# Substitutions in a nanobody against a thioredoxin family protein

The target is a thioredoxin family protein, or one domain of it: MNVGIVFFGASWCRPCKAAWPLTQRMAEEFGVALDYVDVEYGDNRANDVTAIPTVRAYDEHGDMVAEIRGNVSQGQLDAFFGELS

The starting binder is a nanobody of 125 residues: QVQLQESGGGLVQAGGSLRLSCAASGRTSNIRAMGWFRQAPGKEREFVATIILRSGNAYYTDSVKGRFTISRDNAKNTVYLQMNSLKPDDTAVYYCAAKLYVTVNPPTESDAAYWGQGTQVTVSS

Modelled complex:
Amino acid sequence: MNVGIVFFGASWCRPCKAAWPLTQRMAEEFGVALDYVDVEYGDNRANDVTAIPTVRAYDEHGDMVAEIRGNVSQGQLDAFFGELS
Amino acid sequence: QVQLQESGGGLVQAGGSLRLSCAASGRTSNIRAMGWFRQAPGKEREFVATIILRSGNAYYTDSVKGRFTISRDNAKNTVYLQMNSLKPDDTAVYYCAAKLYVTVNPPTESDAAYWGQGTQVTVSS
Repeated sequence: MNVGIVFFGASWCRPCKAAWPLTQRMAEEFGVALDYVDVEYGDNRANDVTAIPTVRAYDEHGDMVAEIRGNVSQGQLDAFFGELS
Repeated sequence: QVQLQESGGGLVQAGGSLRLSCAASGRTSNIRAMGWFRQAPGKEREFVATIILRSGNAYYTDSVKGRFTISRDNAKNTVYLQMNSLKPDDTAVYYCAAKLYVTVNPPTESDAAYWGQGTQVTVSS
């Protein structure tokens, strides 16, 4: 599956600080693009994000194909990336 | 547009079993996960089980783990919920739901793109 990953977070979010480097390592390992989006800075992709951290995968058409909401652990990332391969 | 049709509900004594089915029809190629929610009288609709159609991985709410099994038949665009060791607390209308994306969290109602009409399950003591 040809996907891009977006990590949604904010500077005040302590769980985001823990989850971001885990997400970076997984994206590098899987060879997929990863963007960081701060939910407070007006990016339209964040308009329907209800919890942070949130990690989403989007296909080449821009459709979301996978999501983790709020609890971004190594185990959650393993499951998330496993459903992309 | 996708249509979901549930079947298999009914009345059963505590300790018994039922098997629910949900057949998807229409433009089903974008469905990535299917599952079940239930709504007991006077309660909010709650997540029960989901299966990822590509991988076959299944996820359950805690109260049904070990008793309920979700499975899929991709050739028939159908998922099944085998409900064993039924308890009166399992009494509810069971709704099939289809999602256009995978979540690794328990899904909420807002994750579902399509809903079935529901099938009643009644477990007598």

Numbering runs sequentially along each chain, without an antibody scheme. The site comprises the target's V65–R69 strand, adjoining loops, and a helical face bearing Q76, A79, F80 and E83. The binder's CDR3 pairs with the strand, backbone to backbone, while CDR2 meets target E83.

All structures and effects here come from computation, not measurement. Each variant is built on and compared with the template, the best design so far.

## R32Y/I52L/Y101I

Binder R32 rests against target V65, I52 against target E83, and Y101 against target M64 and V65. Think of R32Y/I52L/Y101I as a predicted downgrade to binding, so the template stays. No reliable complex emerges. Losing a charge or reshaping the packing could be responsible.

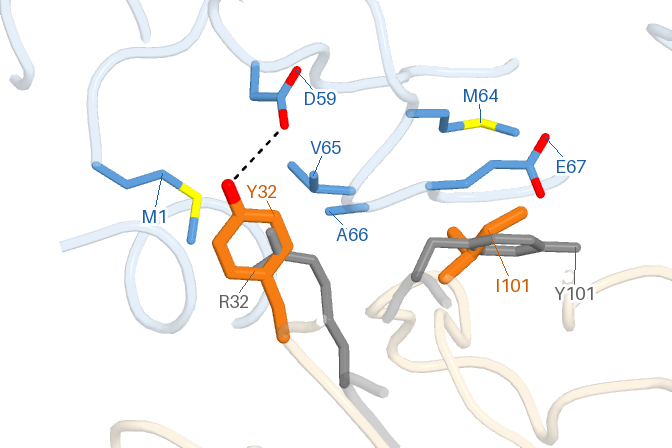
Y101I and R32Y near target D59, M64 and V65, with old side chains gray, new ones orange and target residues blue. These views use one predicted model apiece and draw its polar contacts as dashes; the text follows the consensus of the predictions, so the two can differ.

## V102N/N105Q

Binder V102 pairs with the backbone of target V65 and E67 and touches A66 and E83, while N105 hydrogen-bonds to the target's R69 backbone. By the model's reckoning, V102N/N105Q binds more weakly than the template and is dropped. Its placement is uncertain, but a polar amide may suit the surface around target A66 poorly.

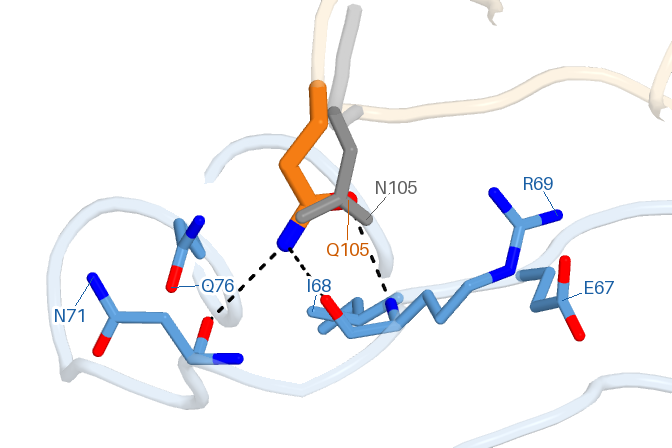
N105Q near target R69, N71 and Q76.

## S55R/T103F

Binder S55 hydrogen-bonds to target E83, and T103 grazes target E67 and R69. The complex bearing S55R/T103F is predicted to be looser, leaving the template in place. The binder finds no dependable position. Both replacements are much larger, so crowding is possible.

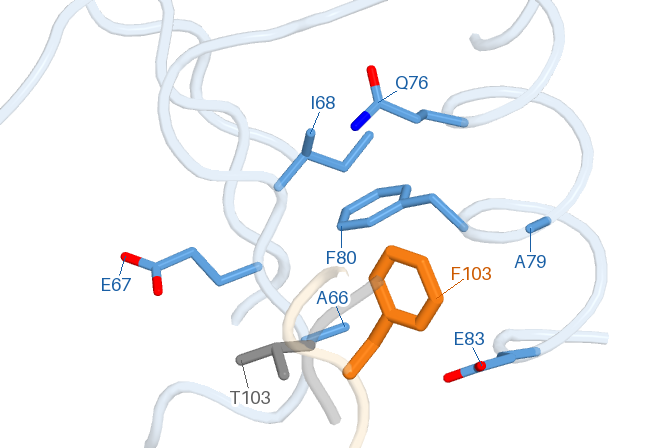
T103F with target E67, I68 and F80.

## I52V/Y101F/V102I

Binder I52 touches target E83, Y101 lies on target M64 and V65, and V102 pairs with the strand. The computed verdict on I52V/Y101F/V102I is that it stabilizes binding, and it becomes the template.

V52 and I102 keep their predecessors' contacts, and F101 also reaches target E67. Isoleucine, like valine, branches at the β-carbon and favors strand geometry, so it may add packing without disturbing the pairing. No single substitution can be credited.

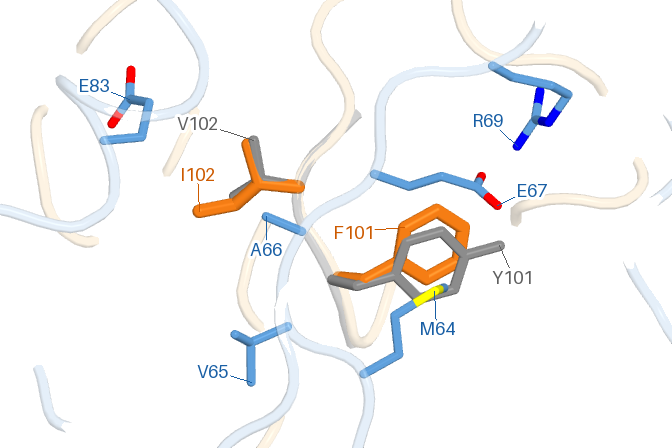
V102I and Y101F along target M64, V65, A66 and E67.

## R54L

Binder R54 hydrogen-bonds to the backbone of target E83 and S85. In the prediction, R54L seems to diminish affinity and is not kept. No trustworthy arrangement results, plausibly because leucine's side chain cannot donate hydrogen bonds.

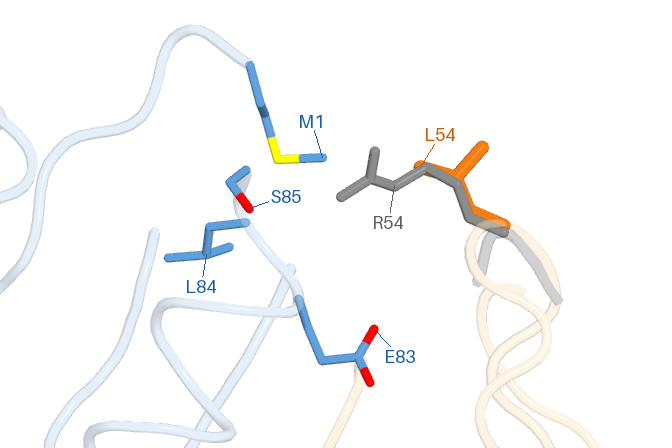
R54L near target E83, L84 and S85.

## D111Q

Binder D111 forms a salt bridge with target R69. D111Q is expected to make the binder far looser than the template, which stands. The model cannot place the variant confidently. Glutamine is polar but neutral, suggesting that the negative charge matters.

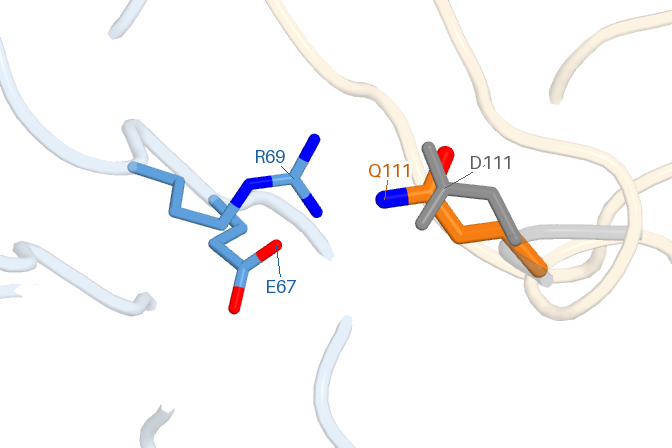
D111Q with target E67 and R69.

## N57D/T103I/T108S

Binder N57 hydrogen-bonds to target E83, while T103 brushes target E67 and T108 brushes target R69. Think of N57D/T103I/T108S as a large predicted downgrade; none of it carries forward. The binding mode is unresolved. One suspect is D57, which replaces a donor with a negative charge beside the target's glutamate.

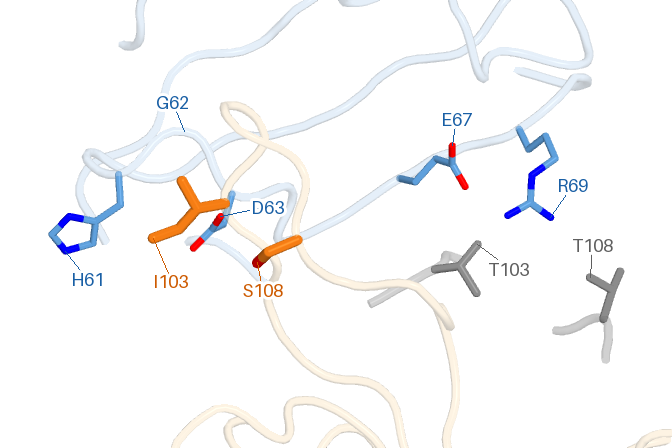
T103I and T108S near target E67 and R69, with the variant overlaid on the template's pose.

## I102K/V104L/D111Y

Binder I102 and V104 pair with the strand, V104 also contacts target I68, Q76, A79 and F80, and D111 bridges to target R69. The model reckons I102K/V104L/D111Y a far weaker binder, and the template remains. No convincing complex forms. The loss of aspartate could suffice, as D111Q suggests, so this says little about the other two substitutions.

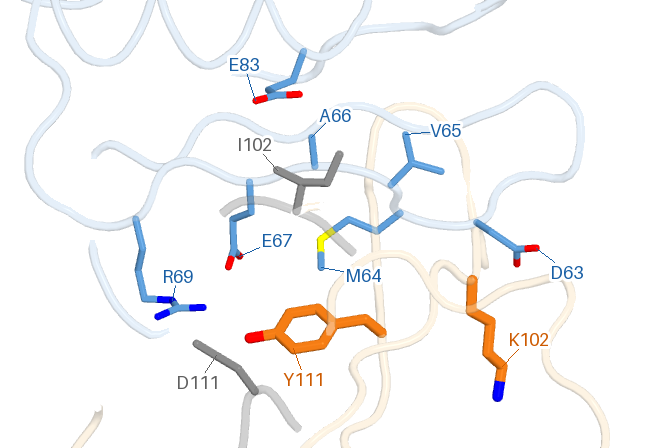
D111Y and I102K near target A66, E67 and R69, superimposed on the template's pose.

## S55Q/L100I

Binder S55 hydrogen-bonds to target E83, and L100 only skims target M64. With S55Q/L100I, the modelled complex is much looser, and the variant is discarded. Its geometry is uncertain. Glutamine may be too long to reproduce serine's bond, or isoleucine may disturb CDR3.

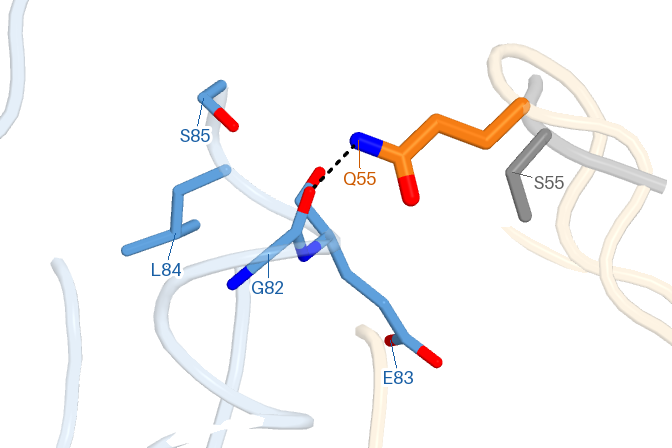
S55Q near target E83 and S85.

## N105K

Binder N105 lies against target R69 and hydrogen-bonds to its backbone. The computed verdict on N105K is strongly destabilizing, so the template is unchanged. There is no reliable structure to inspect. Lysine may fail to mimic the short amide, and it brings positive charge near the target's arginine.

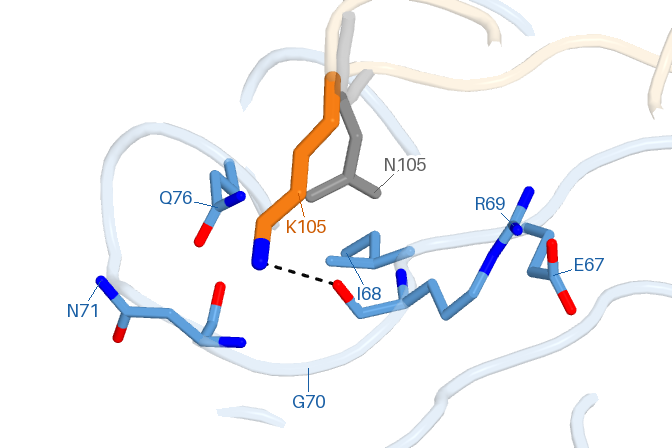
N105K near target R69, N71 and Q76.

## V104H/D111T

Binder V104 sits among target I68, Q76, A79 and F80, and D111 pairs with target R69. V104H/D111T seems to diminish predicted affinity sharply and is set aside. The binder has no settled placement. The salt bridge is again impossible, and a polar ring may fit the largely hydrophobic patch badly.

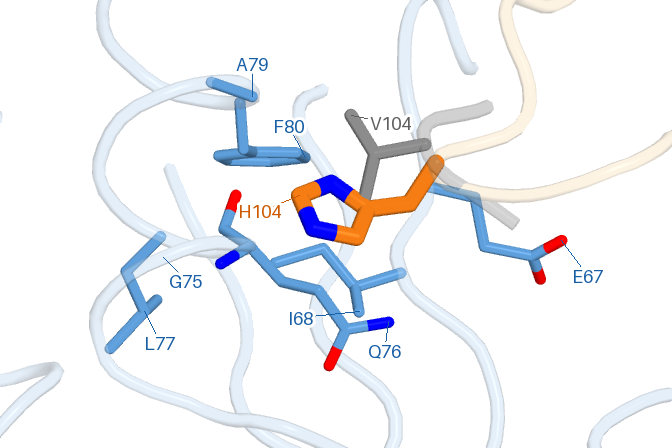
V104H near target I68, A79 and F80, with the variant overlaid on the template's pose.

## R32K/T103Y/D111S

In this template, binder R32 touches target V65 and forms a salt bridge with target D59. T103 grazes target E67, and D111 bridges to target R69. R32K/T103Y/D111S likely loosens the modelled binding greatly, and the template is retained. No firm complex appears. Removing the aspartate is again a plausible cause, obscuring the other effects.

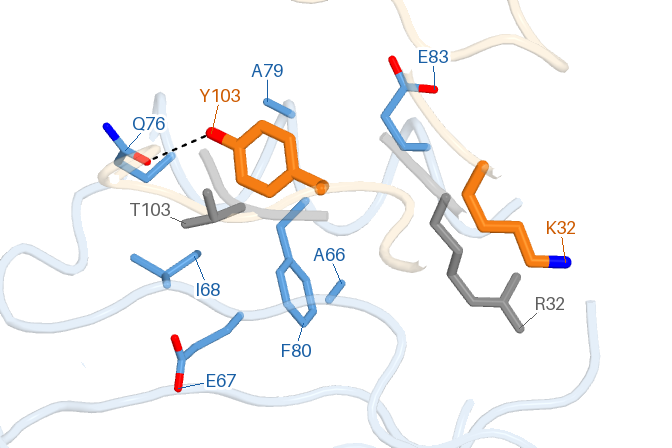
T103Y and R32K with target A66, E67 and I68.

## R54Y/S55H

Binder R54 bonds to the backbone of target E83 and S85, and S55 bonds to target E83. Think of R54Y/S55H as a major downgrade to predicted binding, and it goes no further. Its position is indeterminate. Both rings can donate hydrogen bonds, but perhaps not with the reach and direction needed.

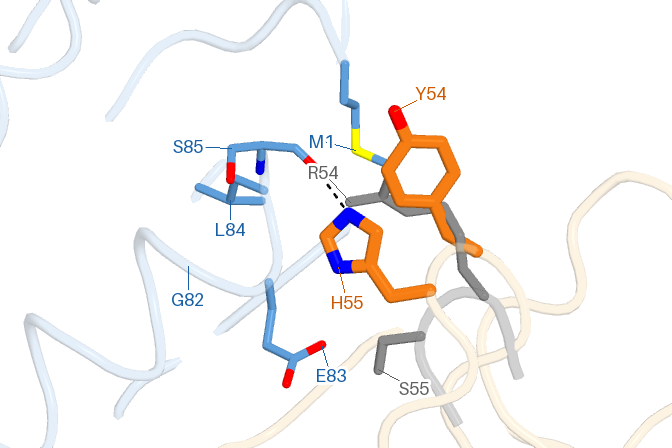
R54Y and S55H near target E83, L84 and S85.

## V104L/T108I

Binder V104 pairs with the target's E67 backbone and packs between strand and helix, while T108 brushes target R69. By the model's reckoning, V104L/T108I is a stronger binder and becomes the template.

L104 keeps the pairing and the packing against target I68, A79 and F80, and adds a backbone hydrogen bond to target Q76. I108 still makes only glancing contact. Leucine may fill the hydrophobic patch better, although neither substitution is tested alone. Its earlier appearance with I102K and D111Y shows how companions can mask a tolerated substitution.

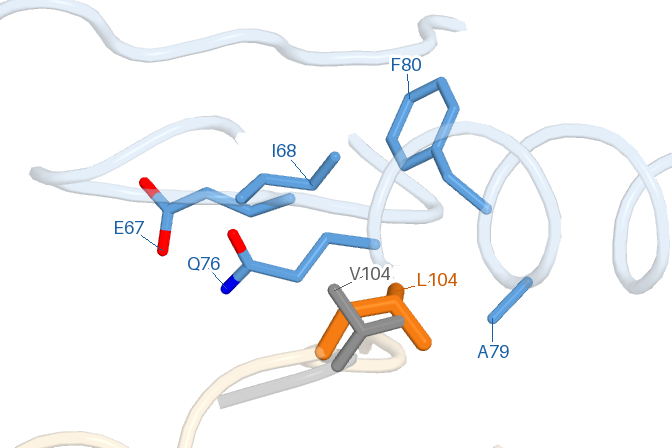
V104L among target I68, Q76, A79 and F80.

## K99M

Binder K99, in CDR3, has no lasting contact with the target. The complex bearing K99M is predicted to be far tighter, and this is the new template.

M99 makes no steady contact either. Binder R32 regains its salt bridge with target D59, which comes and goes between templates. The contacts do not really explain so large a gain; a neutral side chain may help CDR3 settle.

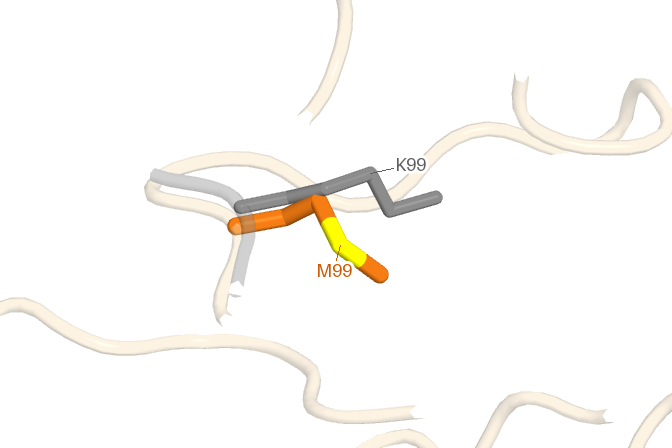
K99M, with no target residue close enough to be drawn.

## N30R/T103Q

Binder N30 has no steady partner, and T103 skims target E67 and R69. The computed verdict on N30R/T103Q is stabilizing, and both substitutions enter the template.

R30 forms a salt bridge with target D63. Q103 lies across target E67 and R69, hydrogen-bonding to the former and to the backbone of the latter. Binder N105 trades its packing on target R69 for hydrogen bonds to target Q76 and the N71 backbone, and binder P106 gains a backbone hydrogen bond with target R69. Either the new charge pair or this network could account for the gain.

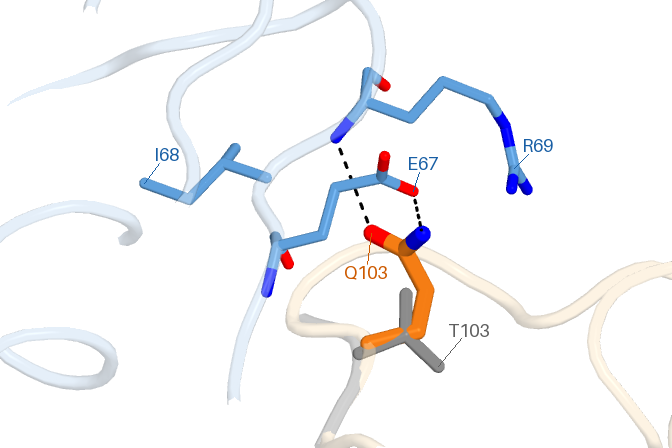
T103Q with target E67, I68 and R69.

## Q103H

Binder Q103 hydrogen-bonds to target E67 and the R69 backbone. Q103H seems to diminish computed affinity greatly, so the template keeps glutamine.

H103 hardly contacts either residue. The recently gained bonds of binder N105 and P106 vanish, and N105 returns to packing on target R69. This single substitution suggests that glutamine's flexible amide, both donor and acceptor, organizes the neighboring loop in a way the ring cannot.

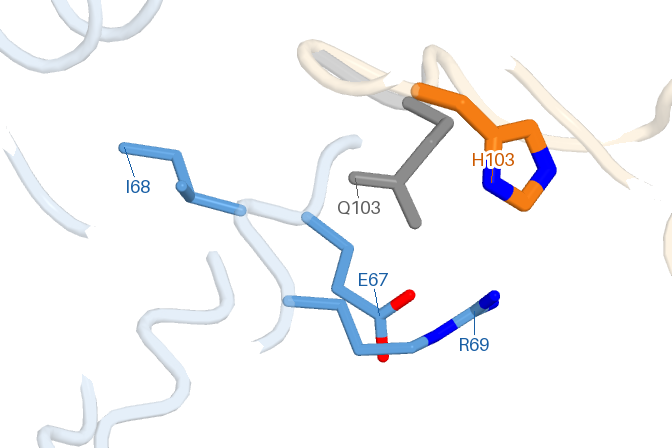
Q103H with target E67, I68 and R69.

## What this target wants from a binder

The best design carries N30R/I52V/K99M/Y101F/V102I/T103Q/V104L/T108I: QVQLQESGGGLVQAGGSLRLSCAASGRTSRIRAMGWFRQAPGKEREFVATIVLRSGNAYYTDSVKGRFTISRDNAKNTVYLQMNSLKPDDTAVYYCAAMLFIQLNPPIESDAAYWGQGTQVTVSS

Its interface is modelled with confidence, and its predicted binding is far better than the starting design's.

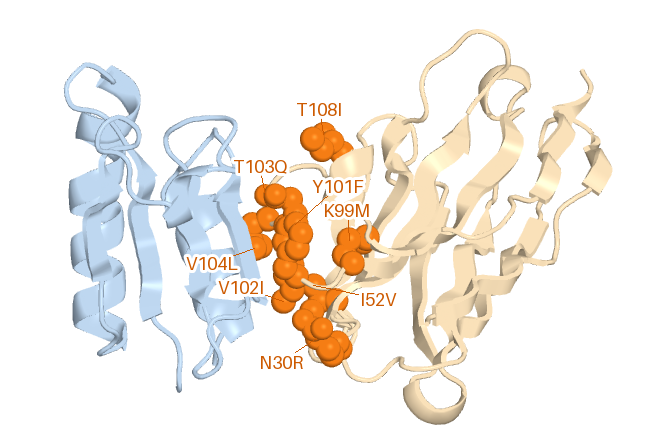
The final complex, with the target pale blue, the binder pale orange and side chains that differ from the start as orange spheres.

The predictions favor a CDR3 that pairs with the target's strand through nonpolar residues at 102 and 104. Binder F101 covers target M64 and V65, I102 meets target A66, and L104 packs against target I68, A79 and F80. Polar contacts come from binder Q103 and N105, with D111 opposite target R69. Away from direct contact, methionine is strongly preferred to lysine at binder position 99.

Around this core, the favored design has hydrogen-bond donors at target E83 and the chain's end (binder R54, S55, N57 and Y59), and arginines at binder positions 30 and 32 facing target D63 and D59.

Single substitutions argue against leucine at binder position 54, histidine at 103, lysine at 105 and removing the charge at 111. With less certainty, because they appear only in combinations, the predictions also discourage larger residues at 55, an acid at 57, and polar side chains at 102 or 104.